User: Here are the two sequences.
Target, a flagellar biosynthesis/type III secretory pathway ATPase from Variovorax, possibly just one domain: MPDLNAPESSSNSRAVERALDESKQVKKTVEEAADELAVVHVVLDKGVSEDARTDDLDRAIEQTDQIEKKLSKSVDLLEKVAEALETENHKKAS
Starting binder, a nanobody: QVQLQESGGGLVQAGGSLRLSCAGSGRSISNYVMAWFRQAPGKEREFVSSISAIRGTAVYRDSVKGRFTIARDNAANAVYLQMNSLKPEDTAVYYCAAAQRGSRRYYWGQGTQVTVSS

The two are predicted to dock like this:
Amino acid sequence: MPDLNAPESSSNSRAVERALDESKQVKKTVEEAADELAVVHVVLDKGVSEDARTDDLDRAIEQTDQIEKKLSKSVDLLEKVAEALETENHKKAS
Amino acid sequence: QVQLQESGGGLVQAGGSLRLSCAGSGRSISNYVMAWFRQAPGKEREFVSSISAIRGTAVYRDSVKGRFTIARDNAANAVYLQMNSLKPEDTAVYYCAAAQRGSRRYYWGQGTQVTVSS
Repeated sequence: MPDLNAPESSSNSRAVERALDESKQVKKTVEEAADELAVVHVVLDKGVSEDARTDDLDRAIEQTDQIEKKLSKSVDLLEKVAEALETENHKKAS
Repeated sequence: QVQLQESGGGLVQAGGSLRLSCAGSGRSISNYVMAWFRQAPGKEREFVSSISAIRGTAVYRDSVKGRFTIARDNAANAVYLQMNSLKPEDTAVYYCAAAQRGSRRYYWGQGTQVTVSS
């Protein structure tokens, strides 16, 4: 439970620190997922013989590519969020 | 543009070992999935191994698991393939590849020949 008796500035400082920590953890998780999906994409796109290439596999490869792009974009946004929160956290520390 | 150059191939007897190197230049390989493929005469190119950019997670073709080890050295801008317990069916040209995340753009080396004799 948040501390309802804490001064507002103290409550904001804890919220900023928590948001920074959580955004870094989410960014790491998303980076790792994107990293592993990129390996899956290489194996599917370049590791399967032409005889095994079906329309279903080609659709799966395209979906993997689209998901990888979304994860990469999310990592970029999370980095910007973390930078903004770090800036706010420095204001708290001064 | 990353440029890749393989080395370390050669003739080796069955049961022997070789270590392939893939040197990157022009760009750092640190943000690329790095992979090894191979192609024997008259056959399609096939996946051998890959290593992810961030975690260094390795994936192997089933037929080489336990015999081959892929390693990345970002400080040397290189990736390696340690090949142990080599078999005649491992004979092929081995290619290093770099794949950028979220792209179908692949960069390939020119290949290095591995020949395993009985």
Where do they meet?

Expert: The binder's CDR loops and some framework residues lie along a mostly helical stretch of the target, roughly Glu31 to Asp51, where acidic side chains flank Ala38, Val39, Val42 and Val43. Numbering is sequential along each chain, without an antibody scheme. All structures and effects here come from comparing computed models, not from measurement.

User: Would changing the binder's isoleucine 54 to leucine, arginine 55 to histidine and glycine 102 to lysine hurt how it sticks?

Expert: No, it is predicted to help, and this becomes the running best. In CDR2, both new residues keep their backbone hydrogen bonds to the target's Asp35. His55 gives up a salt bridge to Glu32 but lies against Glu31, Glu32 and Asp35. In CDR3, position 102 loses its backbone hydrogen bond to the target's Glu68, which pairs with the binder's Arg101 instead. No single substitution can be credited.

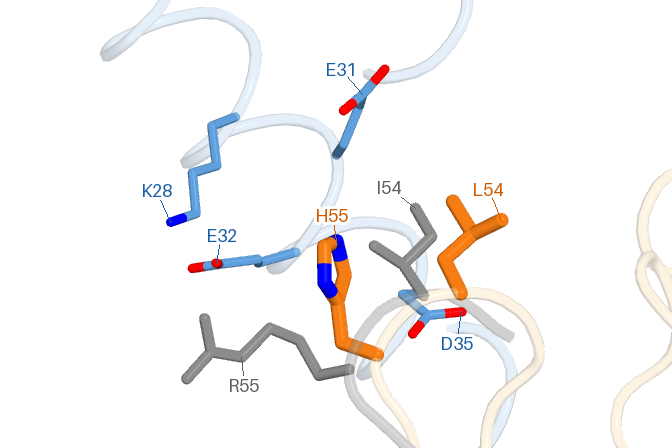
Arginine 55 to histidine and isoleucine 54 to leucine near the target's Glu31, Glu32 and Asp35, with old side chains gray, new ones orange and target residues blue. The close-ups each come from a single predicted structure, whose polar contacts are dashed; only those that persist from model to model count as bonds in the text.

User: With serine 30 to arginine, leucine 54 to tyrosine and histidine 55 to glutamate, is binding tighter or looser than in the running best?

Expert: Far looser, by prediction, with no reliable docked arrangement. Ser30 has no steady contact to lose, but the other two sit against the target's Asp35. Glutamate may be repelled by that acidic patch, though the three effects cannot be separated.

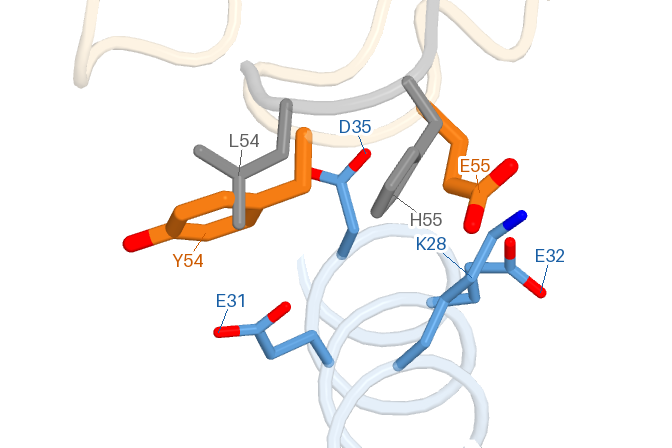
Histidine 55 to glutamate and leucine 54 to tyrosine, laid onto the earlier pose near the target's Glu31, Glu32 and Asp35.

User: What verdict would you give threonine 57 to methionine?

Expert: Favourable; predicted binding goes up, and it is carried forward. In CDR2, threonine rests only on the target's Glu36, while the longer, flexible methionine also reaches Val39, plausibly covering hydrophobic surface. The binder's His55 gains a hydrogen bond to Glu36 too.

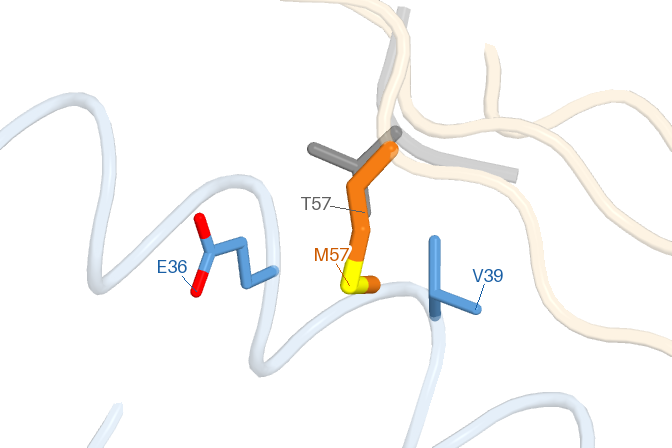
Threonine 57 to methionine beside the target's Glu36 and Val39.

User: Is binding better after methionine 57 to isoleucine, or not?

Expert: Not. It's predicted to be worse. Isoleucine keeps the target's Glu36 but loses Val39, and the binder's His55 lets go of Glu36. Like threonine, isoleucine is shorter and branches near the backbone, so reach seems to matter beyond hydrophobicity.

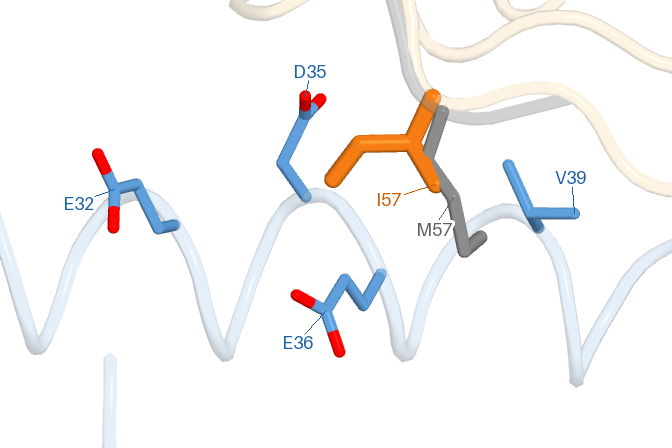
Methionine 57 to isoleucine near the target's Glu36 and Val39.

User: If serine 50 were changed to isoleucine, would binding suffer?

Expert: No, it should hold steady, so Ser50 stays. This CDR2 serine only grazes the target's Val39, whereas isoleucine nestles against Val39, Val42 and Val43. However, the binder's Val33 loses Val39 and its Phe47 loses Val43, so the new packing may simply replace the old.

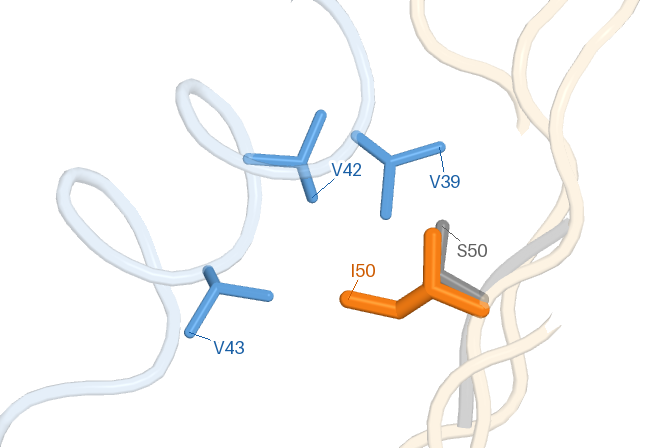
Serine 50 to isoleucine beside the target's Val39, Val42 and Val43.

User: Would isoleucine 51 to lysine hurt?

Expert: Yes, it's predicted to hurt. Either side chain at this CDR2 position has only marginal contact with the target's Val39, so the contacts don't explain it. Position 51 usually faces into a nanobody's fold, where a charge could be unwelcome.

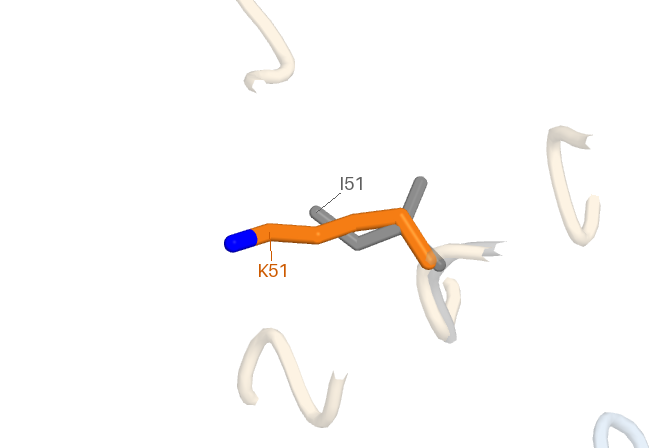
Isoleucine 51 to lysine, with no target residue close enough to draw.

User: Does the histidine 55 to arginine variant bind more tightly or more loosely than the running best?

Expert: More loosely, in the model. Arginine restores the salt bridge to the target's Glu32 and keeps the backbone hydrogen bond to Asp35, but loses histidine's packing against Asp35 and Glu36 and its hydrogen bond to Glu36. A compact ring fitting among the acids appears worth more than one charge pair.

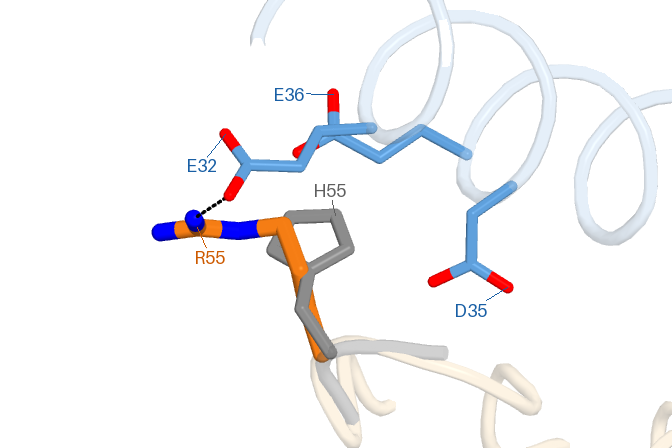
Histidine 55 to arginine among the target's Glu32, Asp35 and Glu36.

User: What is your verdict on tyrosine 106 to histidine?

Expert: Strongly unfavourable; predicted binding falls a long way. This CDR3 tyrosine lies across the target's Val42 and Lys46 and hydrogen bonds to Asp45. Histidine holds only Lys46, though with a hydrogen bond, and the binder's framework Glu44 loses its bond to the backbone of the target's Glu50. The larger ring and its hydroxyl probably anchor this end.

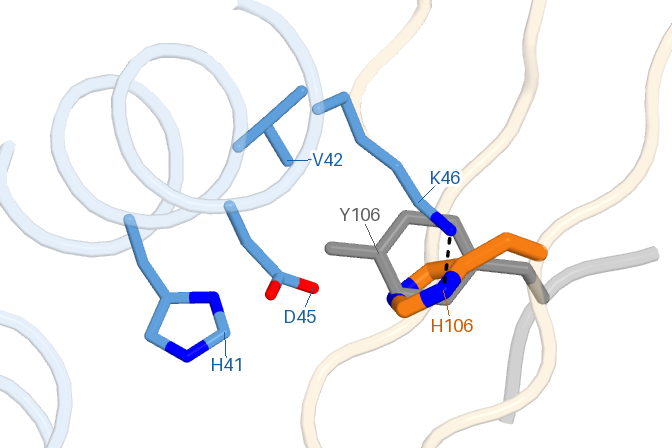
Tyrosine 106 to histidine near the target's Val42, Asp45 and Lys46.

User: Is binding better after alanine 99 to tyrosine?

Expert: Better, yes, as predicted, making this the running best. The small CDR3 alanine scarcely reaches the target's Val42. Tyrosine presses against His41 and Val42 and hydrogen bonds to His41, apparently filling unused space. That seems to outweigh the binder's Arg104 losing contact with the target's His41 and Glu68.

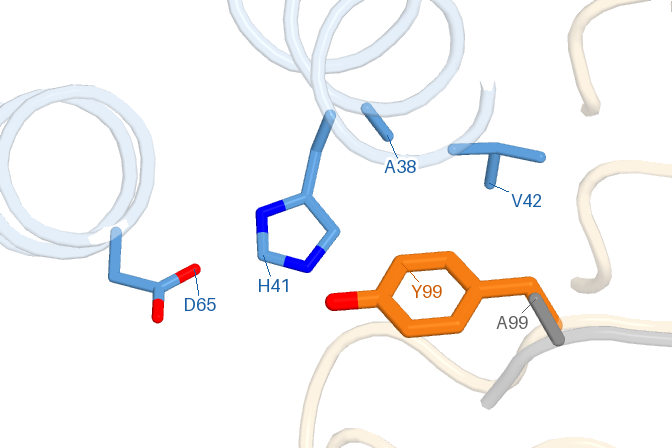
Alanine 99 to tyrosine beside the target's His41 and Val42.

User: Would binding suffer with alanine 35 to tyrosine, serine 52 to tyrosine and tyrosine 99 to glutamine?

Expert: Yes, it is expected to suffer badly, and no dependable pose emerges. Two bulky rings replace small residues, one near the target's Val42 and one hydrogen bonded to Asp35, while the ring against His41 goes. Crowding is plausible, but the individual costs are unknown.

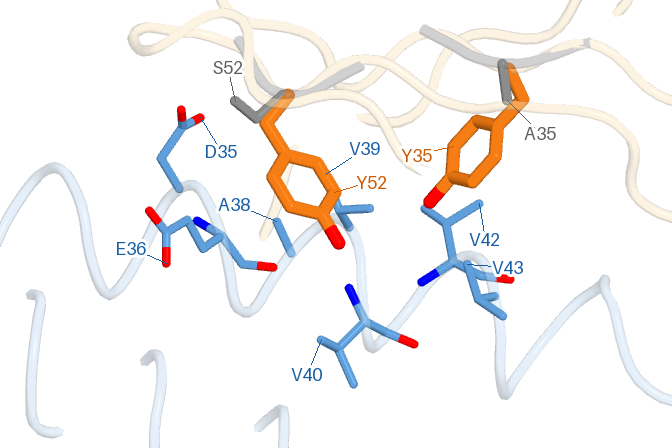
Serine 52 to tyrosine and alanine 35 to tyrosine, laid onto the earlier pose near the target's Asp35, Val39 and Val42.

User: With Tyr99 now in the binder, would methionine 57 to isoleucine hurt?

Expert: Yes, it's again predicted to hurt. Contact with the target's Val39 disappears, as does the hold of the binder's His55 on Glu36. The preference for methionine persists on both backgrounds.

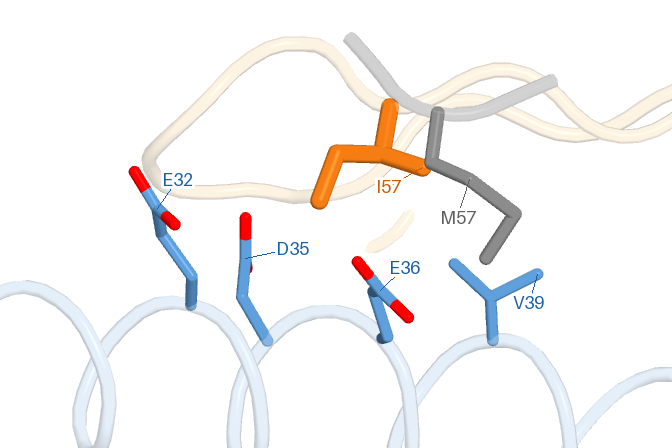
Methionine 57 to isoleucine near the target's Asp35, Glu36 and Val39.

User: Is the arginine 104 to isoleucine variant tighter or looser than the running best?

Expert: Looser, the prediction says. This CDR3 arginine now forms a salt bridge with the target's Asp65, while isoleucine merely brushes His41 and Asp65. The binder's Tyr99 and Tyr106 pick up contacts, but evidently too little to replace a long, positive side chain facing acidic surface.

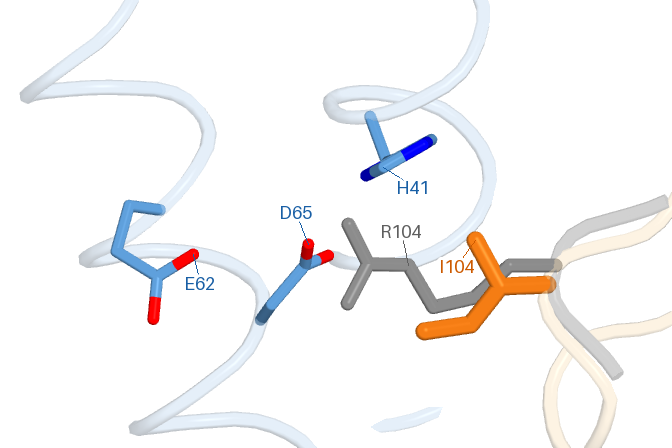
Arginine 104 to isoleucine near the target's His41, Glu62 and Asp65.

User: How would you judge valine 59 to methionine, tyrosine 99 to phenylalanine and tyrosine 106 to arginine?

Expert: Very unfavourable; computed binding drops sharply. In CDR2, Met59 extends its contact from the target's Val39 to Val40 and Val43. But Phe99, lacking a hydroxyl, loses His41, and Arg106 loses Val42 and Asp45 while bringing positive charge close to Lys46. Losing Tyr106 is a likely contributor, given its earlier replacement, although this variant doesn't isolate it.

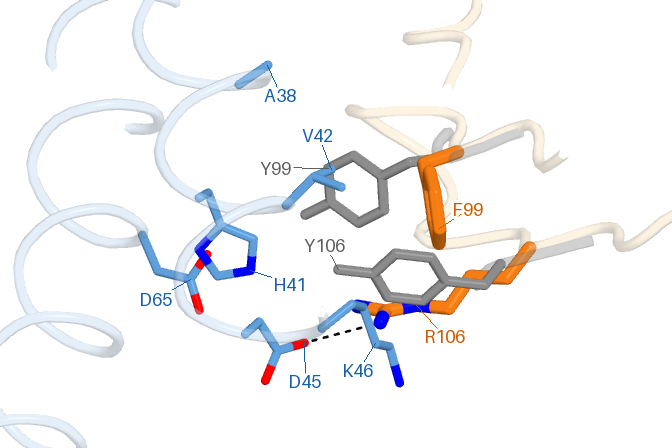
Tyrosine 106 to arginine and tyrosine 99 to phenylalanine near the target's His41, Val42, Asp45 and Lys46.

User: Is binding better after isoleucine 51 to leucine, or not?

Expert: Not better; it is predicted to be about unchanged, and Ile51 stays. Both residues just skim the target's Val39. Tolerating leucine but not lysine fits a hydrophobic role within the binder itself.

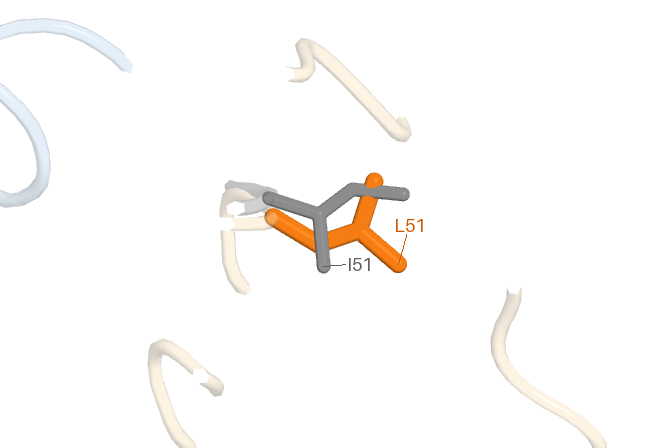
Isoleucine 51 to leucine, with no target residue near enough to show.

User: If histidine 55 to glycine, methionine 57 to threonine and lysine 102 to glycine were made, would binding suffer?

Expert: Yes, modelled binding would suffer. Gly55 loses the hydrogen bonds to the target's Asp35 and Glu36, and Thr57 hardly meets Glu36 or Val39. Gly102 regains its backbone bond to Glu68, where lysine has no steady contact, but that apparently cannot offset the thinner CDR2 surface.

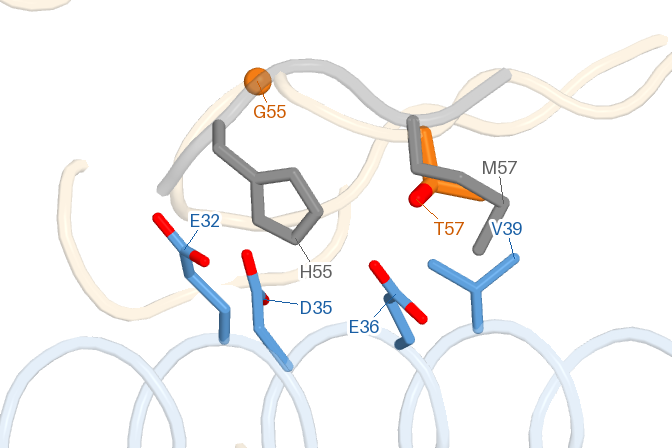
Histidine 55 to glycine and methionine 57 to threonine near the target's Asp35, Glu36 and Val39.

User: Would isoleucine 51 to threonine, serine 52 to arginine and glycine 56 to aspartate hurt?

Expert: Yes, they're predicted to hurt greatly. Arg52 touches the target's Asp35, Glu36 and Val39 but loses serine's hydrogen bond to Asp35, and the binder's His55 loses its backbone bond there. Thr51 and Asp56 make no steady contact. Together they probably unseat CDR2 from Asp35.

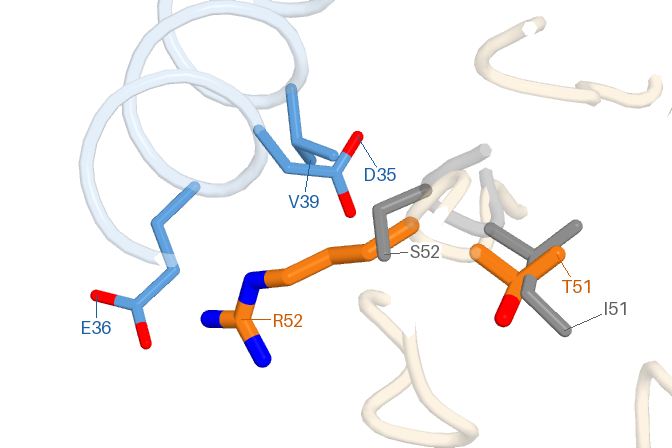
Serine 52 to arginine and isoleucine 51 to threonine near the target's Asp35, Glu36 and Val39.

User: Which design is best overall, and what does this target want?

Expert: The best carries Leu54, His55, Met57, Tyr99 and Lys102. Its predicted binding is far better than the starting binder's, with moderate confidence in the interface.
Its sequence: QVQLQESGGGLVQAGGSLRLSCAGSGRSISNYVMAWFRQAPGKEREFVSSISALHGMAVYRDSVKGRFTIARDNAANAVYLQMNSLKPEDTAVYYCAAYQRKSRRYYWGQGTQVTVSS

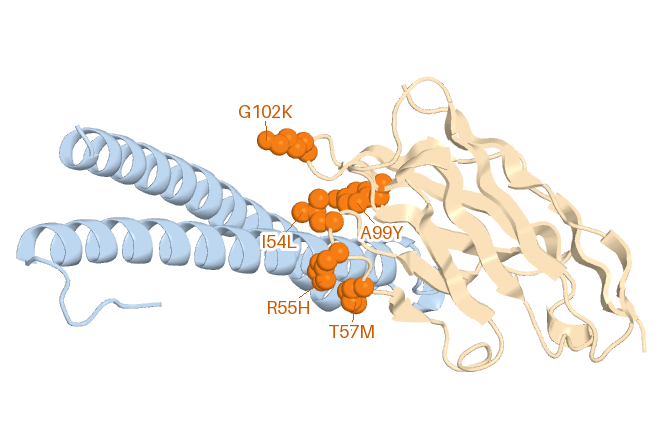
The whole final complex, with the target pale blue, the binder pale orange and side chains that differ from the start as orange spheres.

The predictions favor a CDR2 that holds the target's Asp35 through Ser52 and the backbone of positions 53 to 55, with histidine at 55 bonding to Glu36 and a long hydrophobic methionine at 57 reaching Val39. The binder's Val33, Phe47 and Val59 cover the target's valines. In CDR3, they favor tyrosines at 99 and 106, which both pack against the target's Val42 and hydrogen bond to His41 and Asp45 respectively, plus a positive Arg104 facing Asp65.

They disfavor lysine at 51, arginine at 55, short branched residues at 57, and replacing Arg104 or Tyr106. Bulk at 52, acid at 55 and positive charge beside the target's Lys46 are also suspect, though seen only in combinations. Extra packing, as at position 50, may gain nothing when it displaces a neighbour's.